Designing a minibinder against the strand and helices of a radical SAM protein

A surface where a strand runs beside helices poses a mixed chemical problem: a binder must replace the water around polar groups with suitable partners while also fitting against nonpolar side chains. The target here was such a surface on a radical SAM protein from Eubacteriales, possibly a single domain of it, and the binder was a 64-residue miniprotein. All structures and binding outcomes were computational predictions, and none was measured.

Target sequence: MLRELVNKLYDKAVDLAIETSGFFQFDRVKDILEKLNLIFIDIKHMDDSKHRFYTGVGNKNILENISRLKELKVPVVVRIPVIYGVNSDKENIKKTAGFIKDNLDKPKLELLPYHSFGDSKYEVLGLEKPSPKFKVPSQECLRELCKIIENEGVQLVNYR

Starting binder: MEIQFFVDKKGNKLYLVYDPDRGEYALFVDDKELGEDFILYVRPKEGKAKIISLEDFVELLRFL

Modelled complex:
């Protein structure tokens, strides 16, 4: 379905952007991704076990796919949906920034405060994980995380 | 907020969804062959503020 949609819209008077978890077989989507004008891809946690606990899948395939996005000429923005007490620790954010700096040509990172509609997405997707109420990070928490990212030399962006 | 728009014979699903963070509508794609979900954003190119033609949009729906 996605391939057919992109092929119908590709080379029209439109720009195409995609948002994805990054959990896919890269070679099966490469032809689709190269037709896009922008790719948003999430890193929810750098710890594989924590990523699996909160999302239902590990991060290894996702991180490998992100490292391969440099094979494309398409702009990439890595996004962190920041959930207080889940992925909001300084160590995790520093590891995320370091990873994208080392693996992307023009590393761009966006921090997103968690929103309640993200819970609906997990429910629609049928992910079988404990679903504690996720908490919105404070502006002070976000500001501290932004400083860490800047200190790692990664460009902060806002596509809102 | 989601509205189921189409389900094909393979179980692929297409939804028109509103993203309040971006302030725009998008297509949520549940692709069974790729085994993953995608959100596809479609925007007019700068300086070409026209919508995809009605014919292109109808053909997109028939393709599904």
């Amino acid at each position: 379905m996605l391939r057919e949609l992109v092929n119908k819209l590709y080379d029209k008077a439109v720009d195409l952007a995609i948002e994805t978890s990054g959990f896919f077989q890269f070679d099966r989507v490469k032809d689709i991704l190269e037709k896009l004008n922008l790719i948003f891809i999430d890193i929810k946690h750098m710890d594989d076990s924590k990523h699996r606990f909160y999302t239902g899948v590990g991060n290894k395939n996702i991180l490998e796919n992100i490292s391969r996005l440099k094979e494309l000429k398409v702009p990439v923005v890595v996004r962190i949906p920041v959930i207080y007490g889940v992925n909001s620790d300084k160590e995790n954010i520093k590891k995320t920034a370091g990873f994208i700096k080392d693996n992307l040509d023009k590393p761009k990172l966006e921090l997103l405060p968690y929103h309640s509609f993200g819970d609906s997405k997990y429910e629609v997707l049928g992910l079988e994980k404990p679903s504690p109420k996720f908490k919105v990070p404070s502006q002070e928490c976000l500001r501290e995380l932004c400083k860490i990212i800047e200190n790692e030399g990664v460009q902060l962006v806002n596509y809102r | 907020m989601e509205i189921q728009f189409f389900v094909d014979k393979k179980g692929n699903k297409l939804y028109l969804v509103y993203d309040p963070d971006r302030g725009e509508y998008a297509l949520f794609v549940d692709d069974k062959e790729l085994g993953e979900d995608f959100i596809l954003y479609v925007r007019p190119k700068e300086g070409k503020a026209k919508i995809i033609s009605l014919e292109d949009f109808v053909e997109l729906l028939r393709f599904l």

In the starting model, the binder's fourth strand paired with the target strand spanning V14 to T20. Each variant was compared with its parent, the best design up to that point.

The first variant, V29R+L64I, changed a third-strand valine touching target M1, L2 and L5 and the terminal leucine touching target M1 and L5. It was expected to reduce affinity sharply. No reliable complex emerged, though a charge among nonpolar groups was a plausible cause.

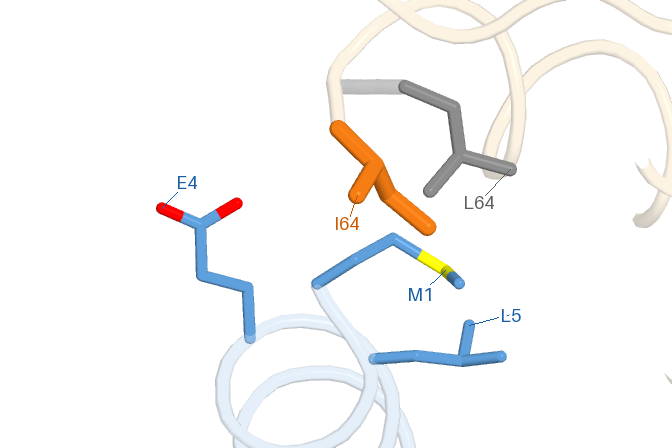
L64I is shown near target M1, E4 and L5, with the old side chain gray, the new one orange and target residues blue. Only one of the repeated predictions is pictured each time, with dashes for its possible hydrogen bonds; only those that persist from model to model count as bonds in the text.

L40P+R43E altered the fourth strand, where the leucine lay against target L16 and the arginine paired with the backbone of target D15. This was expected to hurt badly, and the binder could not be placed with confidence. Proline may have distorted the strand, and glutamate may have repelled target D15.

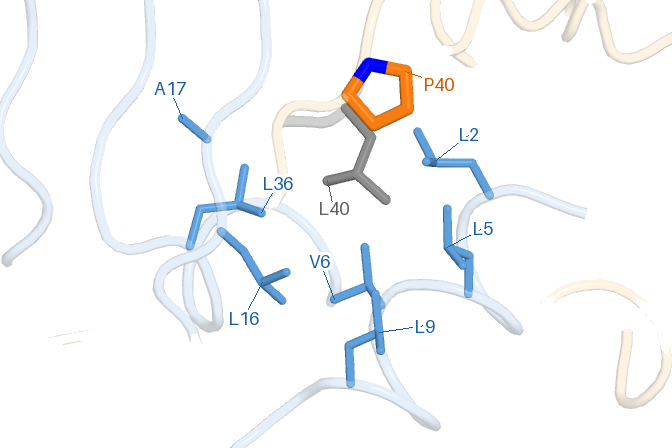
L40P is shown with target L2, L5, V6, L9 and L16.

In D31G+I52V, the original third-strand aspartate hydrogen-bonded to the backbone of target M1 and L2, and the loop isoleucine touched target V14. Reduced affinity was expected. The binding mode became uncertain, perhaps because glycine had no side chain to make those bonds.

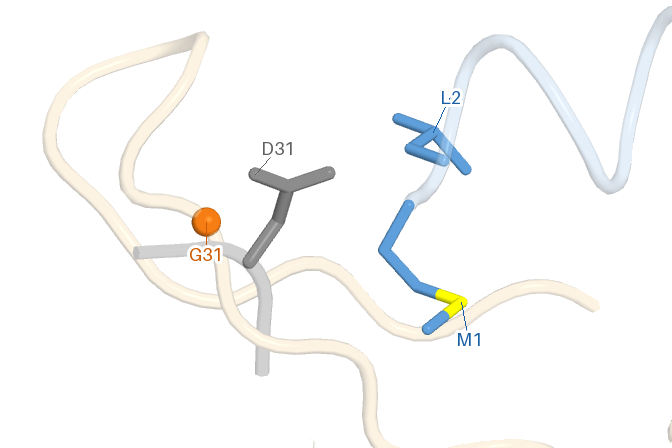
D31G is shown beside target M1 and L2.

E2K+D8S+L34H+E36M replaced, respectively, a residue without a steady partner, one touching target M1, a loop leucine against target L2, R28 and V29, and a glutamate hydrogen-bonded to target S21. The set was expected to hurt. None of the new residues held a contact, suggesting that interactions were lost without adequate replacement.

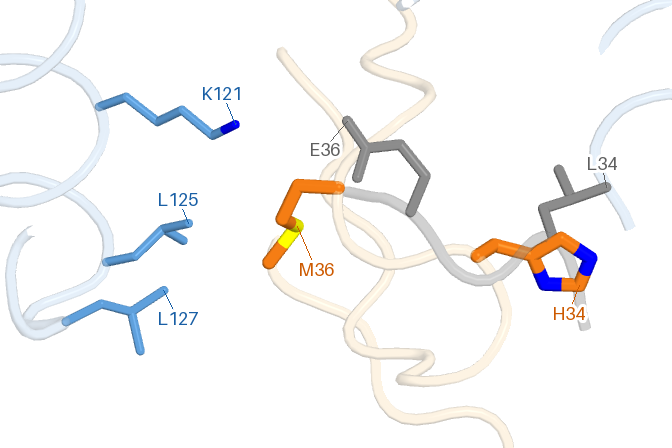
E36M and L34H are shown with target K121, L125 and L127, with the old binder overlaid on the new pose.

Y41L+K45R changed a fourth-strand tyrosine that paired with target A17 and hydrogen-bonded to E19, and a loop lysine that engaged target A13 and V14 and formed a salt bridge with D15. The pair was expected to enhance affinity and became the parent. Leucine kept the backbone pairing and rested against target A17 and E19, while arginine retained the lysine's bonds and added packing against target D15. Closer packing along the strand may explain the gain, although neither substitution was tried alone.

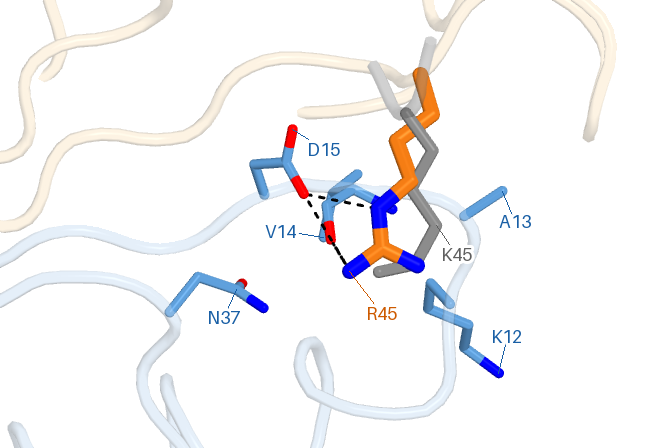
K45R is shown with target A13, V14 and D15.

V29I+D31R changed two third-strand residues that met target M1 and L2, the first by packing and the second by hydrogen bonds. A large loss of affinity was expected. Isoleucine touched only target L2, and arginine found no lasting partner. A positive charge probably suited the start of the target helix poorly, since its exposed backbone NH groups favor an acceptor such as aspartate.

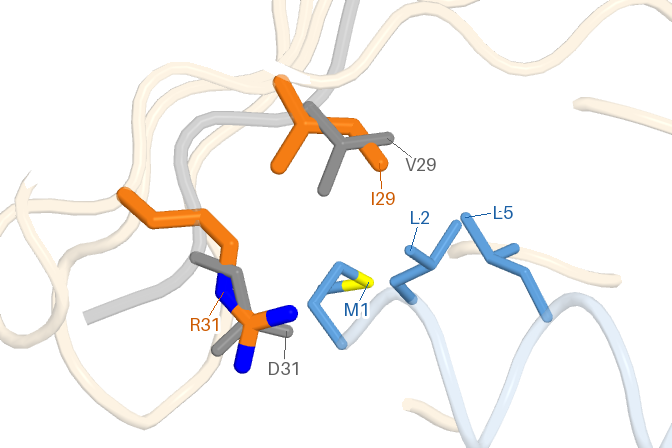
V29I and D31R are shown with target M1, L2 and L5.

L34W+A49K replaced two loop residues, a leucine against target L2 and V29 and an alanine against target A13. The variant was expected to reduce affinity. Tryptophan additionally reached target F24, but lysine left target A13 and binder E33 lost its backbone bond to target R28. The bulky ring may have displaced its loop.

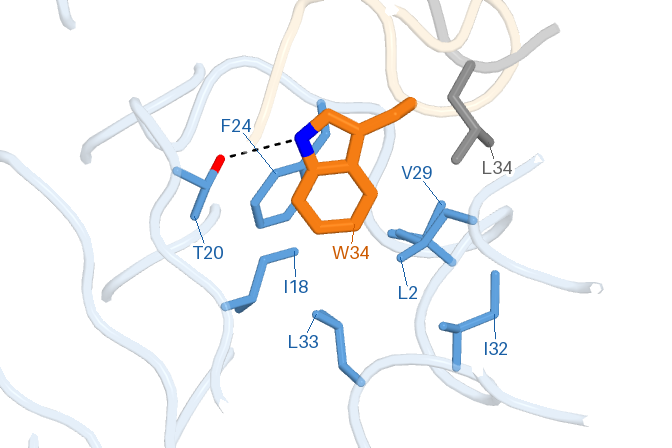
L34W is shown among target L2, F24 and V29.

N12S+V29I changed a second-strand asparagine touching target M1 and the valine touching target M1 and L2. This combination was expected to help, and it was carried forward. Serine stayed against target M1, while isoleucine spanned target M1, L2 and L5, plausibly covering the helix better. That result pointed to D31R as the likelier liability in the earlier pairing.

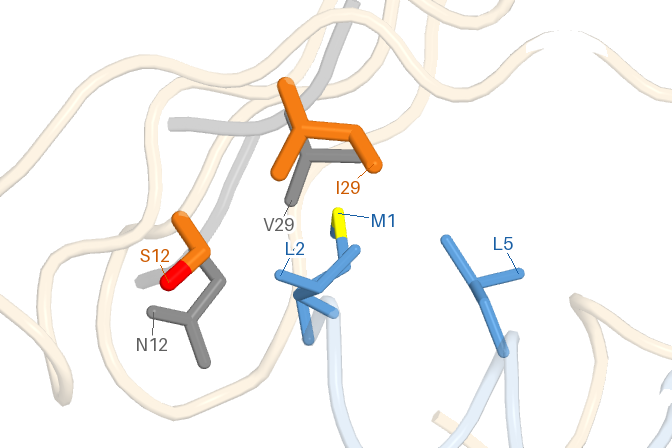
V29I and N12S are shown with target M1, L2 and L5.

In F6Y+L14G+F38H+I39F, the first two original residues lay near target M1, the fourth-strand phenylalanine covered target L2, I18 and T20, and the isoleucine paired with target E19. Affinity was expected to fall steeply. Glycine lost its contact and histidine kept only target T20, although the new phenylalanine reached target Y122. Poorer nonpolar coverage was a likely cause.

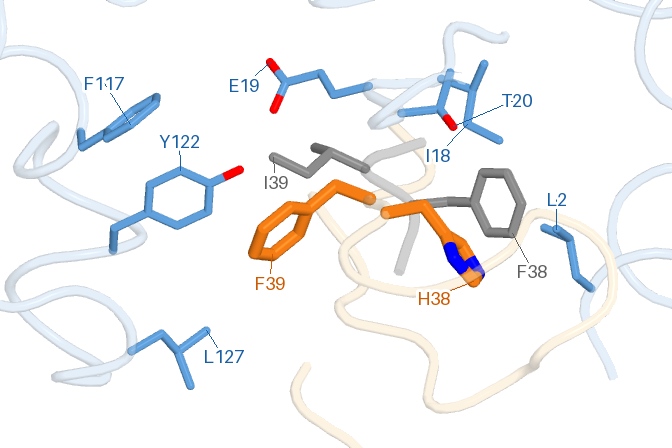
F38H and I39F are shown with target L2, I18, E19, T20 and Y122.

Y15I+F38L removed two rings, one on the second strand against target L125 and the other against target L2, I18 and T20. It was expected to hurt. Isoleucine made no steady contact and leucine reached only target L2, suggesting that nonpolar character alone could not replace the reach of the rings.

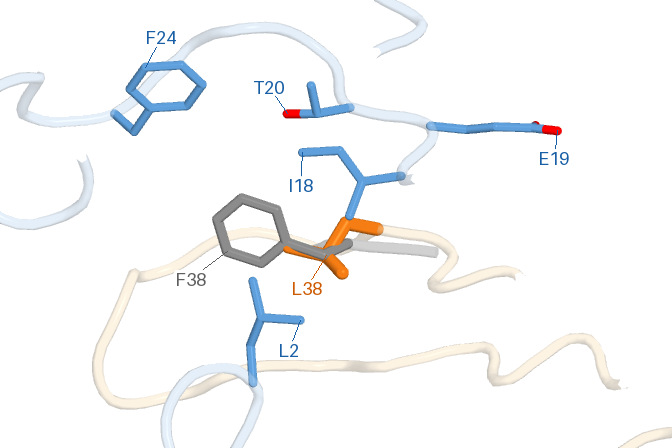
F38L is shown with target L2, I18, T20 and F24.

L40F+L60W enlarged a strand leucine touching target L2 and V6 and a helix leucine touching target K8. The expected effect was reduced affinity. Both rings gained target L5 and L9, and phenylalanine also reached target L16, so the contacts did not readily explain the loss.

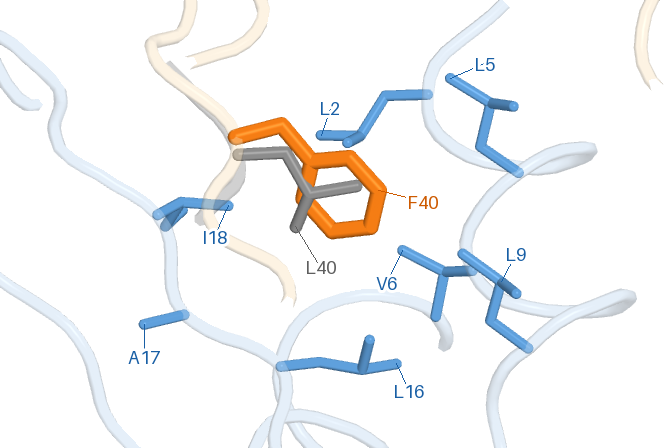
L40F is shown among target L2, L5, V6, L9 and L16.

L14W+L41W+R43I+P44A changed a residue against target M1, two paired with target A17 and D15, and a proline grazing target A13 and V14. Together they were expected to hurt greatly. Both strand pairings survived, but binder R45 lost its backbone bond to target A13, possibly because removing proline loosened the end of the strand.

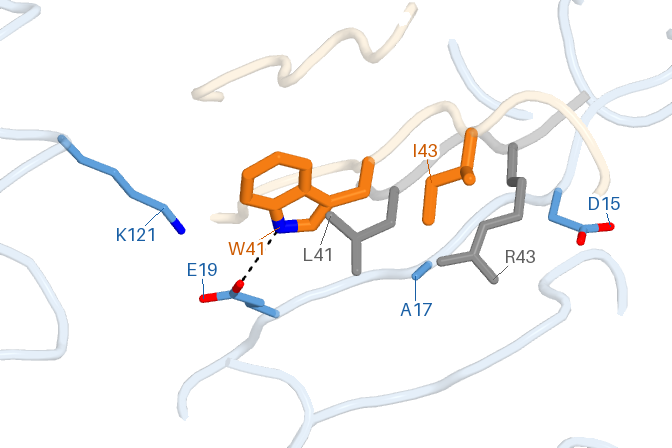
L41W and R43I are shown with target D15, A17 and E19.

I29K+R45I replaced the isoleucine over target M1, L2 and L5 and the arginine engaging target A13, V14 and D15. A severe reduction in affinity was expected. Lysine only brushed target M1, and binder D31 lost its bonds to the helix backbone. The new isoleucine preserved packing but lacked the salt bridge and the hydrogen bond to target V14, so either substitution could have contributed.

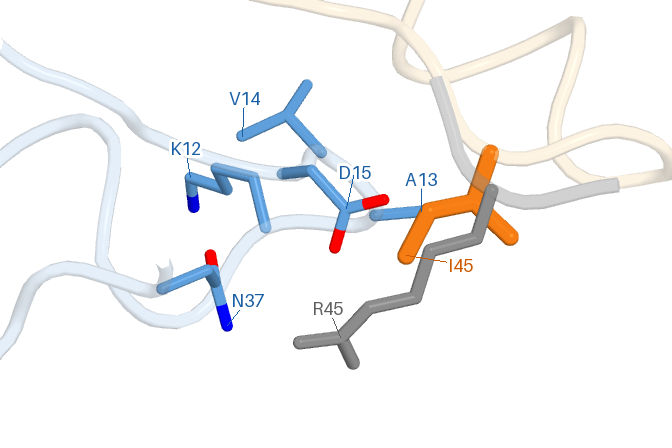
R45I is shown with target A13, V14 and D15.

On the first strand, I3Y+D8S changed an isoleucine that grazed target V124 and an aspartate resting on target M1. The pair was expected to hurt. Tyrosine had no stable partner, serine scarcely met target M1, and binder E33 lost its salt bridge to target R3. These small losses may have added up.

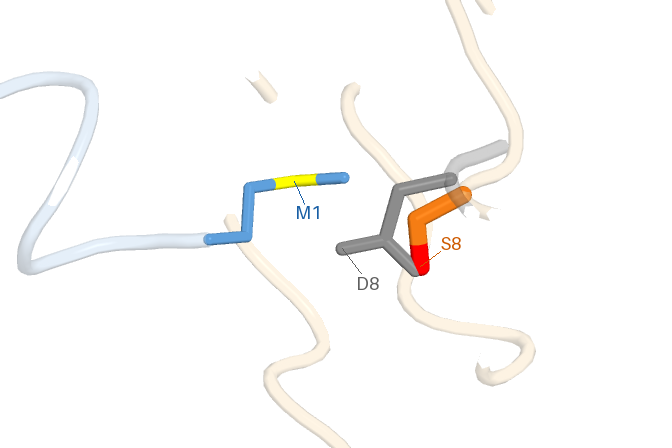
D8S is shown beside target M1.

S12I+L14V+Y15V+L60Y altered two residues against target M1, one against target L125 and the helix leucine against target K8. This variant was expected to reduce affinity greatly. The three strand positions kept their partners, whereas the new tyrosine lost contact. As with the earlier tryptophan, a large ring may have fitted poorly at binder position 60.

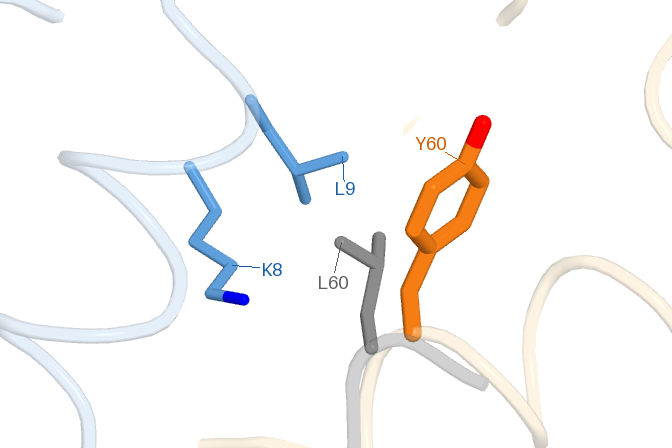
L60Y is shown with target K8 and L9.

L14A+R22K+I39T+F57M changed residues that respectively touched target M1, grazed target Y159 and R160, paired with target E19, and rested on target L9. It was expected to enhance affinity and became the parent. Lysine made no steady contact and the other three kept their partners, while binder I51 gained target A13 and binder L61 gained target L5. Smaller side chains may have let the binder settle differently, but no single substitution could be credited.

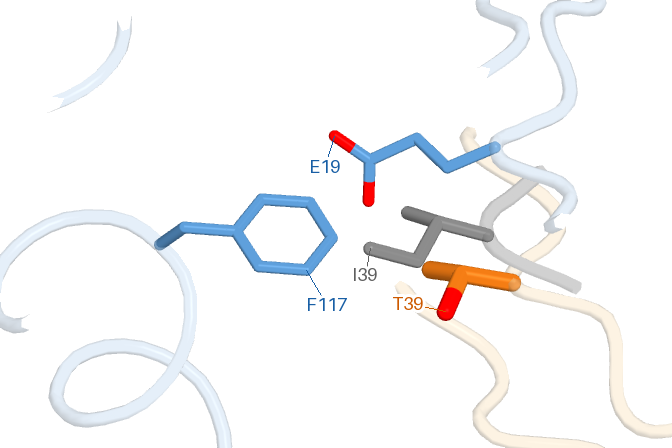
I39T is shown with target E19 and F117.

In L34M+T39N+V42T+I51M, the leucine had touched target L2 and V29, the threonine target E19, the valine target V14 and L16, and the isoleucine target A13 and V14. The set was expected to hurt severely. Although binder M34 and N39 added interactions, binder T42 and I52 lost target V14 and binder M51 only skimmed it. Uncovering that valine was a plausible cause.

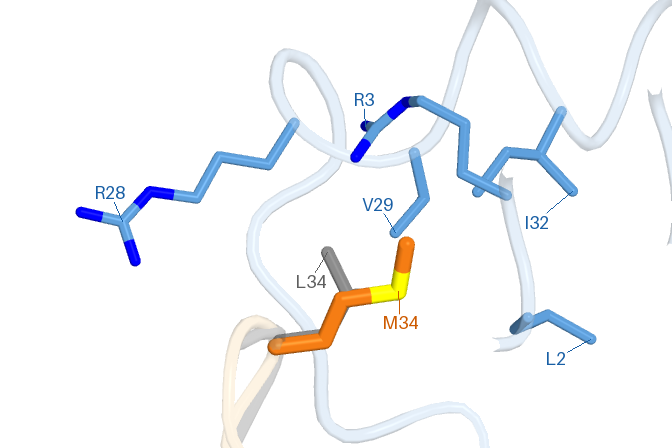
L34M is shown with target L2, R3, V29 and I32.

I3K+G35D+R43K+I51S changed an isoleucine against target L125, a glycine without steady contacts, the arginine paired with target D15, and an isoleucine against target A13 and V14. Expected affinity was essentially unchanged, and the parent was retained. Binder K3 met target V124 and binder K43 kept the backbone bond. Serine lost contact, suggesting that binder I51 was dispensable in this combination.

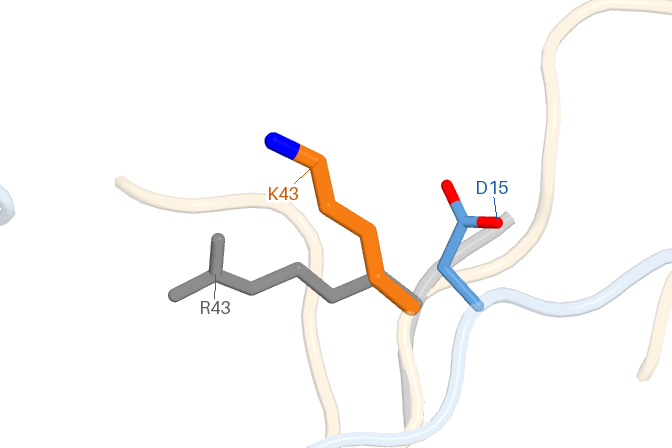
R43K is shown beside target D15.

The best design overall therefore carried N12S+L14A+R22K+V29I+I39T+Y41L+K45R+F57M. Its interface was predicted with confidence, and its substitutions together were expected to enhance affinity greatly over the start.

Final binder: MEIQFFVDKKGSKAYLVYDPDKGEYALFIDDKELGEDFTLLVRPREGKAKIISLEDMVELLRFL

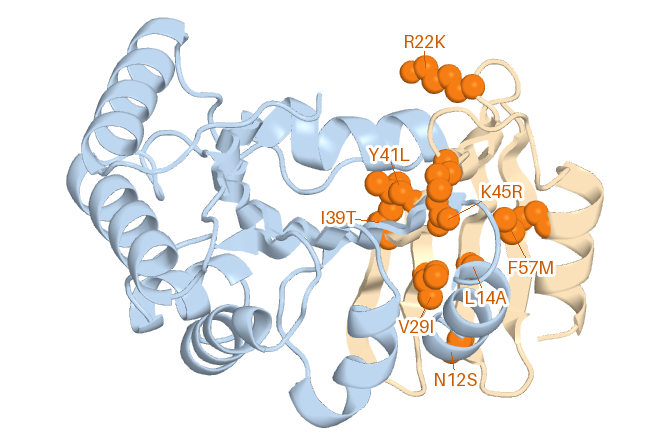
The final complex is shown with the target pale blue, the binder pale orange and side chains that differ from the start as orange spheres.

Overall, the predictions favored a binder whose backbone at positions 39, 41, 43 and 45 paired with target E19, A17, D15 and A13, with arginine at 45 also bridging to target D15. They favored aspartate at binder position 31 to cap the target's first helix. Nonpolar coverage came from binder I29, L34, F38 and L40 around target M1 and L2, binder V42 and I52 on target V14, and binder M57, L60 and L61 along target L5, K8 and L9.

Because substitutions came in groups, the cautions remained inferences. The predictions disfavored a positive charge at binder position 29 or 31, proline at 40, smaller side chains at 38, a polar residue at 42, and rings in place of the leucines at 34, 40 and 60, even where those rings touched more of the target.